The target is an ArsR family transcriptional regulator: MSIQAILDSQQRLVILRSLLDIGGAANESILNDCLDQLGTGRVTRDRVKTLLAWLEEQGLVRIERLAQVQVAHLTGRGQDVAEGRATVPGIKKPRAED

The starting antibody Fv, numbered sequentially along each chain: VH: QVQLVESGGGVVQPGRSLRLSCAASGFTISDRHMHWVRQAPGKGLEWVALIFGGLNLEYYADSVKGRFTISRDNSKNTVYLQVNTLRAEDTALYYCARTIRSIKRPPAYGFDYWGQGTLVTVSS VL: QSVLTQPPSVSAAPGQMVTISCSGSSSNSGGTRLSWYQHLPGTAPKLLIYDNTNRRSGIPDRFSGSKSGTSVTLGITGLQTGDEADYYCGTIDLITFQTVFGGGTKLTVL

Folding the sequences together gives this model.
Amino acid sequence: MSIQAILDSQQRLVILRSLLDIGGAANESILNDCLDQLGTGRVTRDRVKTLLAWLEEQGLVRIERLAQVQVAHLTGRGQDVAEGRATVPGIKKPRAED
Amino acid sequence: QVQLVESGGGVVQPGRSLRLSCAASGFTISDRHMHWVRQAPGKGLEWVALIFGGLNLEYYADSVKGRFTISRDNSKNTVYLQVNTLRAEDTALYYCARTIRSIKRPPAYGFDYWGQGTLVTVSS
Amino acid sequence: QSVLTQPPSVSAAPGQMVTISCSGSSSNSGGTRLSWYQHLPGTAPKLLIYDNTNRRSGIPDRFSGSKSGTSVTLGITGLQTGDEADYYCGTIDLITFQTVFGGGTKLTVL
């Protein structure tokens, strides 16, 4: 597994966990704040959009576009992955304490 | 039983500061998003600030950005609002409120418990 | 900027019904969920309805929420003198992540 694949898998999980903790929906700016706070570092808005597009393709989030802003909505399956009840290749498994 | 008790209000001159406190009981504050909402005399409710449960992220109304800081102390189960550079228009009753659902549950939006408020009066 | 618009006042006799509307740009933001609060003078605001239509546990069923298109409505039937209060709608703006309240509606029971 490449370093990029490891980073991708971690940041995907941070996004799902952050959506769960926020209350199910957040825009890319708020999700970037979460990535920064949870230790993966601040990234570009384009990077967040790329992470969201991948998660949307897996059915783990649904993307709503409001003006120039993407709002990600956690799906039921996305919640299951965030809480460790399901696994998806390409997403790091959550730790029990997280 | 859930309770929120605000304190720290008072009468102060413009340009001064106060620290408001919201002591919570009956739940753990880090399990909820916590908010401050104020009501100026003769006016409606105005949202002021949010701190996320489980995260150290904060958001503010435009009218208070740069002057107010929300924070929490999980060991004291208490939320704070540091109100700096006070102006006459900051005169209001300040409420603390929590969201209806804990984090890590299916989302719902609304403030189910409020304190009784603490009064801040800014006058010379 | 999200703005929630409410009528400034409504009135009806005891035993009758009223409706209070809440509309605005945040209802067009998608994922907008409105809550309704009763605010009696000298007390804390009280949550009546969350997520447009869900009545909070312990709230009488004569309080109801409904949504039709972009408009969300609080309905109060069987009006009592104790229902005289200010009523606020509120929601979160998913672009700014700021909470917005409507201007409030004063209910008078005559």

All structures and changes in binding described here are computed predictions, and none has been checked by measurement.

## Trial 1: Three loops

VH Leu55 rests against target Leu38, VH Arg105 grazes target Gln79, and VL Ile95 meets target Leu66 and Asn27. What would you expect VH Leu55 to Tyr, VH Arg105 to Pro and VL Ile95 to Val to do to binding?

Prediction: Probably strengthen it, and all three are kept. VH Tyr55 adds target Cys34, VH Pro105 settles against Gln79, and VL Val95 adds target Ala67 and Val69. A closer fit may explain the gain, though no single mutation can be credited.

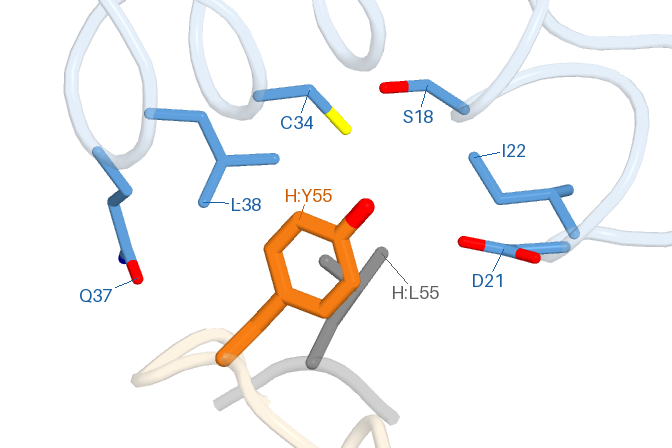
VH Leu55 to Tyr (old side chain gray, new orange), with target residues including Ser18, Cys34 and Leu38 in blue. These views use one predicted model apiece and draw its polar contacts as dashes; the text follows the consensus of the predictions, so the two can differ.

## Trial 2: VH 57

VH Leu57 lies across target Asp33, Cys34 and Gln37. Does Leu57 to Glu compromise recognition of the target?

Prediction: Yes, so leucine stays. The antibody adopts a different pose, with VH Glu57 forming a hydrogen bond to target Ser29 and a salt bridge to target Arg45. A negative charge probably sits poorly beside Asp33.

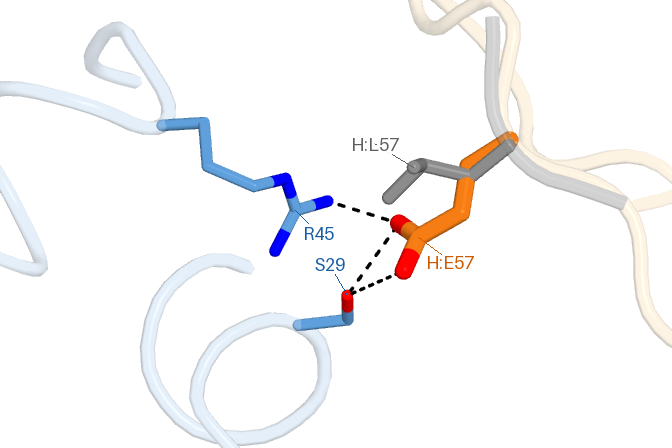
VH Leu57 to Glu with target Ser29 and Arg45, the earlier binder overlaid on the new pose.

## Trial 3: VH 52

VH Phe52 presses against target Ile22. For binding, is Phe52 to Leu an improvement or a regression over the best design so far?

Prediction: An improvement, and it is carried forward. VH Leu52 has no lasting contact with the target, so the contacts do not explain the gain.

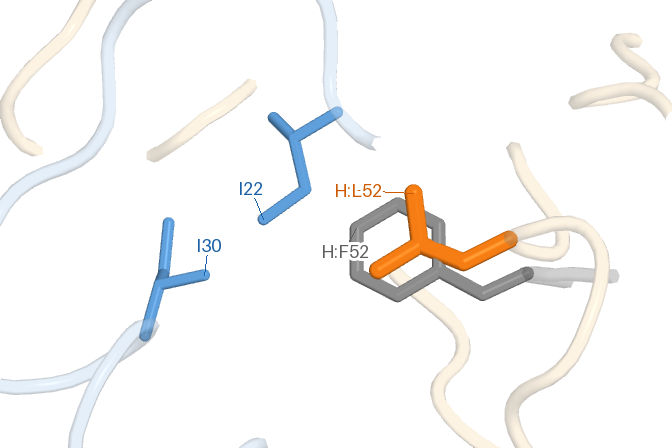
VH Phe52 to Leu, with target Ile22 and Ile30.

## Trial 4: VH 106

VH Pro106 only brushes target Gln79. Would Pro106 to Ser make binding weaker or stronger?

Prediction: Probably neither, and proline stays. VH Ser106 makes no regular contact, and VH Pro107 loses Gln79, suggesting some tolerance in this stretch.

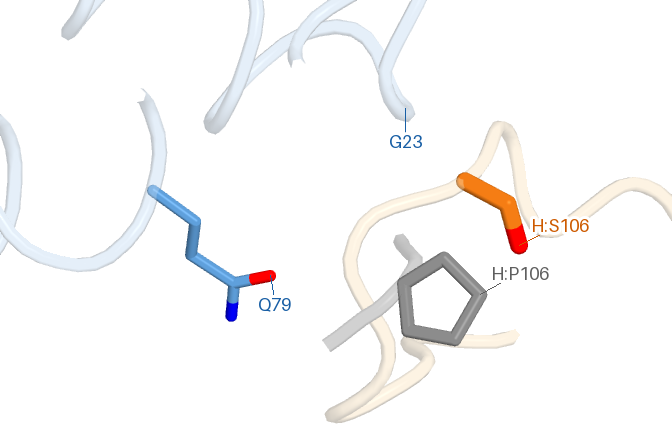
VH Pro106 to Ser, with target Gly23 and Gln79.

## Trial 5: Both chains

VH Tyr55 hydrogen-bonds to target Ser18 and covers Cys34 and Leu38. VH Pro107 meets target Gly23, Gly24 and Gln79, while VL Gly31 has no consistent partner. How do VH Tyr55 to Leu, VH Pro107 to Val and VL Gly31 to Ser change binding?

Prediction: They leave it about as it is and are not kept. VH Leu55 retains only Leu38 and VH Val107 only Gly23, but new hydrogen bonds join VL Ser31 to target Glu64 and the VH Ile103 backbone to Gln79. Gains and losses may cancel.

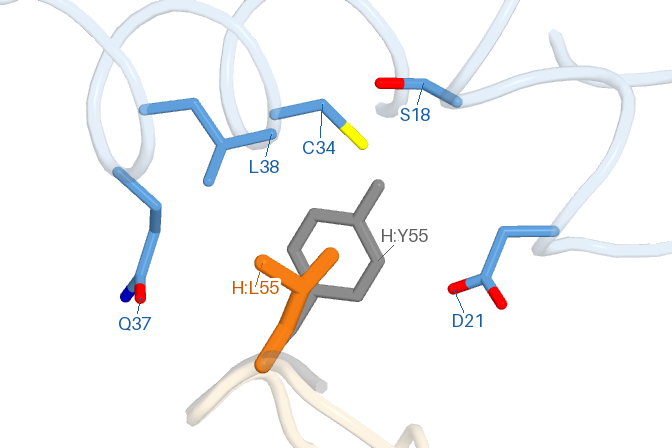
VH Tyr55 to Leu, with target Ser18, Cys34 and Leu38.

## Trial 6: H2, H3 and L3

VH Leu57 contacts target Asp33 and Gln37, VH Pro106 grazes Gln79, and VL Val95 meets target Asn27, Leu66 and Val69. What would you expect from VH Leu57 to Ser, VH Pro106 to Gln and VL Val95 to Trp?

Prediction: Probably much weaker binding, so the set is dropped. The complex cannot be modelled reliably. Serine may sacrifice packing and tryptophan may crowd its site, but their effects cannot be separated.

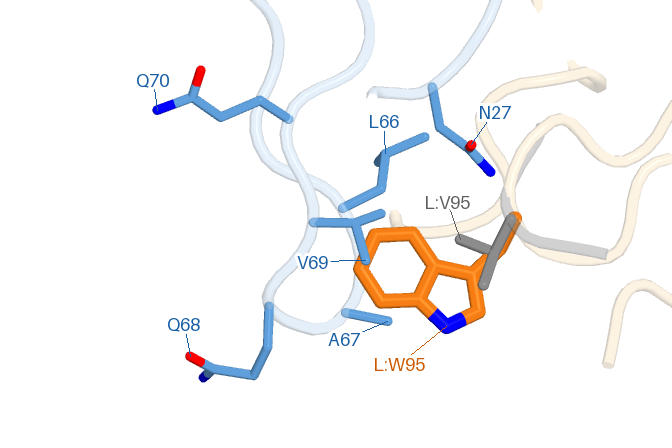
VL Val95 to Trp, overlaid on the earlier pose with target Asn27, Leu66 and Val69.

## Trial 7: VH 56

VH Asn56 makes a backbone hydrogen bond to target Gln37. Does Asn56 to Gly compromise recognition?

Prediction: Yes, severely, so asparagine stays. No dependable binding arrangement emerges. Glycine could form the same backbone bond, so its extra flexibility may instead unsettle the loop.

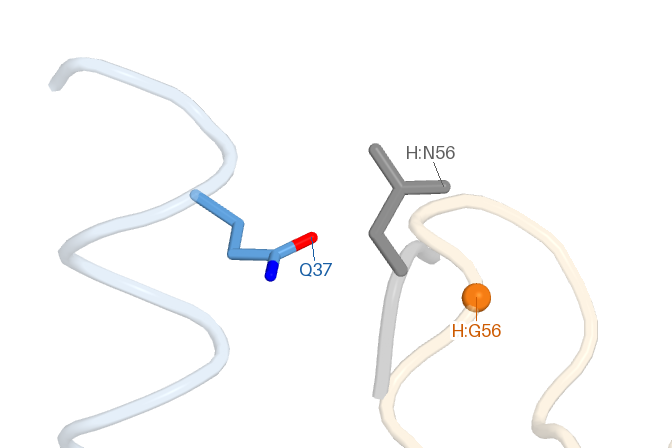
VH Asn56 to Gly, overlaid on the earlier pose with target Gln37.

## Trial 8: VH 52, 59 and 105

VH Leu52 has no regular partner, VH Tyr59 leans on target Ile30, and VH Pro105 on target Gln79. Together, are Leu52 to Tyr, Tyr59 to His and Pro105 to Val an improvement or a regression?

Prediction: A regression, and none is kept. VH Tyr52 reaches target Ile22 and VH His59 keeps Ile30, but VH Val105 loses Gln79. VL Phe97 shifts from Ile22 toward target Ala25, and VL Leu94 loses its backbone bond to target Asn27. This rearrangement may contribute to the decline.

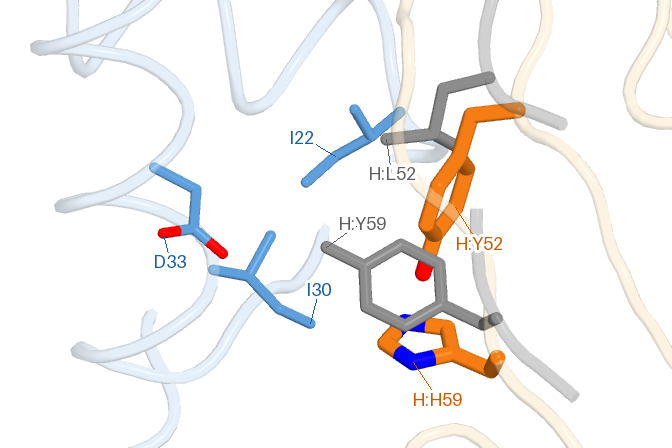
VH Tyr59 to His and Leu52 to Tyr, with target Ile22, Ile30 and Asp33.

## Trial 9: VL 27

VL Ser27 skims target Leu66. Would Ser27 to Glu make binding weaker or stronger?

Prediction: Probably neither, and serine stays. VL Glu27 touches Leu66 just as lightly, so the position seems peripheral.

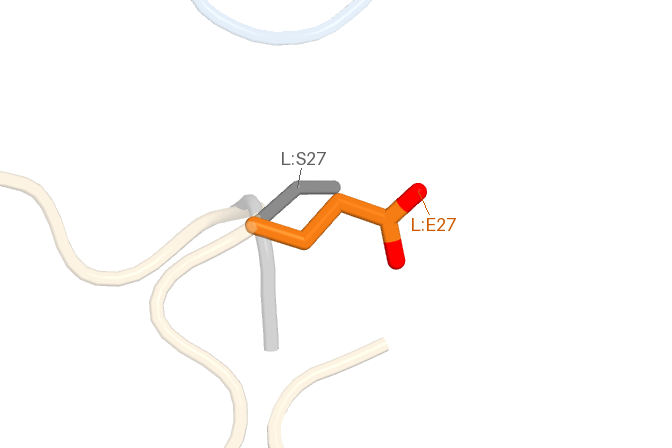
VL Ser27 to Glu, with no target residue near enough to draw.

## Trial 10: VH 56, VH 105 and VL 94

VH Asn56 bonds to target Gln37, and VH Pro105 meets Gln79. VL Leu94 nestles against target Ala25, Leu66 and Val71, with a backbone bond to Asn27. How do VH Asn56 to Phe, VH Pro105 to Ala and VL Leu94 to Ile change binding?

Prediction: They erode it sharply and are discarded. The antibody's placement is too uncertain to assign contacts. Given trial 7, losing Asn56 is a plausible cause, though it is not isolated here.

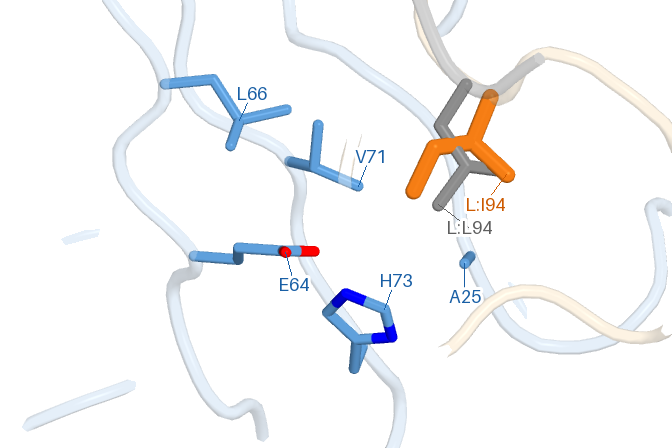
VL Leu94 to Ile, with target Ala25, Leu66 and Val71.

## Trial 11: VH 107

VH Pro107 sits against target Gly23, Gly24 and Gln79. What would you expect Pro107 to Val alone to do to binding?

Prediction: Probably strengthen it, and it is kept. VH Val107 only grazes Gly23, and VH Pro106 replaces VH Pro105 against Gln79. Removing one of three consecutive prolines may let the loop settle, but the contacts, several of which disappear, do not explain the gain.

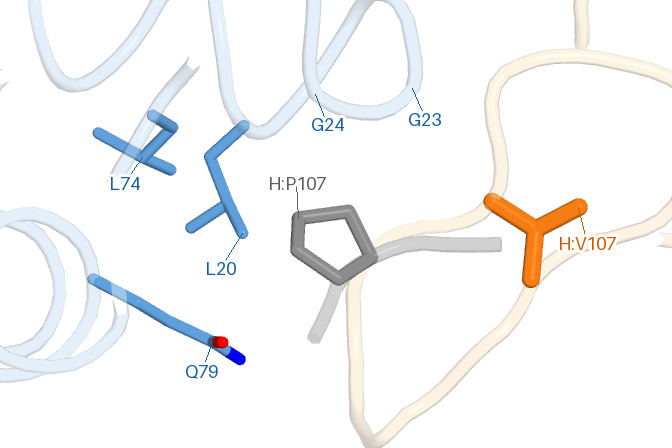
VH Pro107 to Val, with target Gly23, Gly24 and Gln79.

## Trial 12: H2, H3 and L1

VH Leu57 spans target Asp33, Cys34 and Gln37, VH Pro106 meets Gln79, and VL Gly30 brushes target Glu64, Leu66 and His73. Do VH Leu57 to Tyr, VH Pro106 to Val and VL Gly30 to Ile compromise recognition?

Prediction: Yes, greatly, so all are dropped. No trustworthy structure results. Added bulk at VH 57 or VL 30 may not fit.

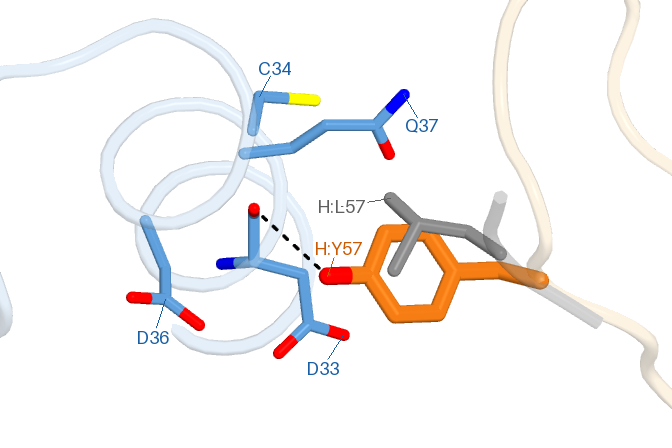
VH Leu57 to Tyr, with target Asp33, Cys34 and Gln37.

## Trial 13: VH 55

VH Tyr55 hydrogen-bonds to target Ser18 and covers Cys34 and Leu38. Is Tyr55 to Leu alone an improvement or a regression?

Prediction: A regression, so tyrosine stays. VH Leu55 contacts target Gln37 and Leu38 but loses Ser18 and Cys34, suggesting that tyrosine's ring and hydroxyl suit this partly polar patch. This loss may have masked the benefit of VH Val107 in trial 5.

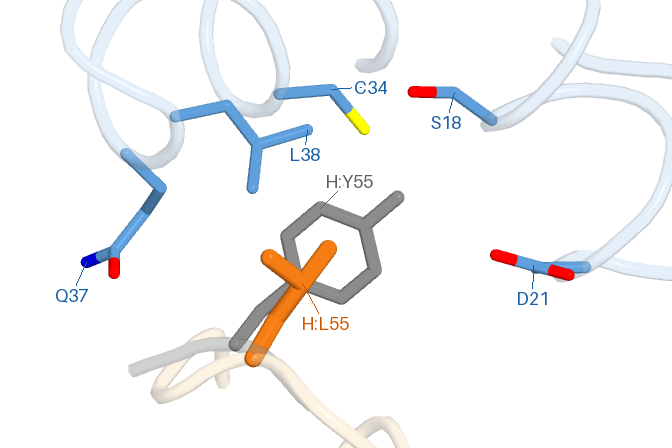
VH Tyr55 to Leu, with target Ser18, Cys34, Gln37 and Leu38.

## Trial 14: H1 and H2

VH His33 hydrogen-bonds to the backbone of target Asp21, and VH Asn56 to target Gln37. VH Tyr59 covers target Ile30 and bonds to Asp33. Would His33 to Ile, Asn56 to Ser and Tyr59 to Asp make binding weaker or stronger?

Prediction: Much weaker, most likely, and none is kept. VH Ile33 lies against target Ile22, VH Ser56 scarcely reaches Gln37, and VH Asp59 has no stable partner. The lost hydrogen bonds and an acid near target Asp33 may all contribute.

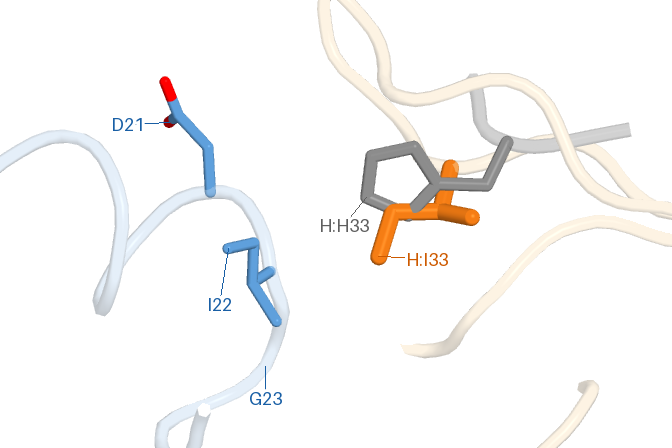
VH His33 to Ile, with target Asp21, Ile22 and Gly23.

## Trial 15: H3, L1 and L3

VH Pro106 meets target Gln79, VL Ser27 skims Leu66, and VL Phe97 rests on target Ile22 and Ile30. How do VH Pro106 to Met, VL Ser27 to Phe and VL Phe97 to Trp change binding?

Prediction: They erode it greatly and are discarded. VL Trp97 adds target Ala25 and Ala26, but VH Met106 only grazes target Gly23 and VL Phe27 finds no lasting partner. VH Leu57 loses target Cys34 and VL Val95 loses target Ala67, so the larger side chains may disturb the wider fit.

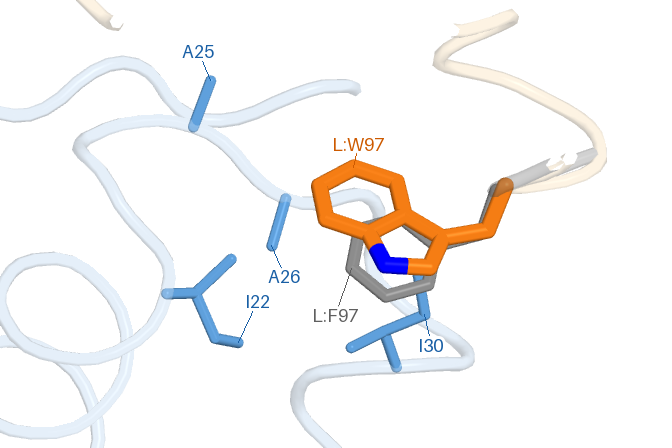
VL Phe97 to Trp, with target Ile22, Ala25, Ala26 and Ile30.

## What the predictions favor

The best design overall comes from trial 11: VH: QVQLVESGGGVVQPGRSLRLSCAASGFTISDRHMHWVRQAPGKGLEWVALILGGYNLEYYADSVKGRFTISRDNSKNTVYLQVNTLRAEDTALYYCARTIRSIKPPVAYGFDYWGQGTLVTVSS VL: QSVLTQPPSVSAAPGQMVTISCSGSSSNSGGTRLSWYQHLPGTAPKLLIYDNTNRRSGIPDRFSGSKSGTSVTLGITGLQTGDEADYYCGTIDLVTFQTVFGGGTKLTVL

It carries VH Phe52 to Leu, Leu55 to Tyr, Arg105 to Pro and Pro107 to Val, plus VL Ile95 to Val. It is predicted to bind far better than the start, with moderate confidence in the modelled interface.

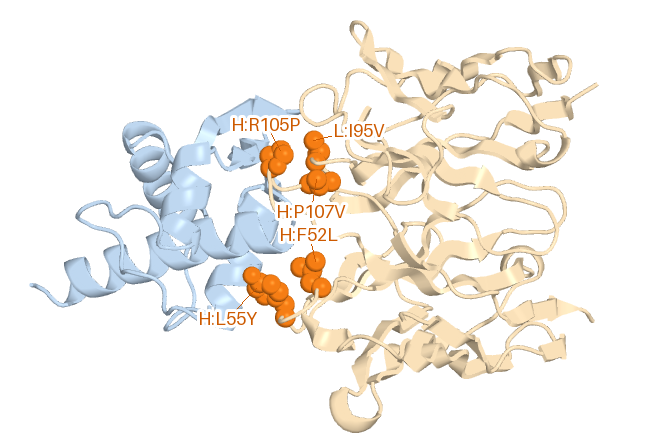
The final complex, with the target pale blue, the binder pale orange and the mutated side chains as orange spheres.

Against the target's helices, the predictions favor a ring with a hydroxyl at VH 55, asparagine at VH 56, and medium-sized nonpolar leucines at VH 52 and 57. They also favor keeping the hydrogen bonds of VH His33 and Tyr59, and VL Phe97 against target Ile22 and Ile30. On the target's strands, aliphatic VL Leu94 and Val95 supply packing and backbone bonds to Asn27. These last five positions are tested only in combinations, so their preferences are less certain. Near target Gln79, where VH Ile103 and Pro106 make contact, valine is favored over proline at VH 107.

The predictions argue against replacing VH Asn56, placing acids near target Asp33, or enlarging several interface residues at once.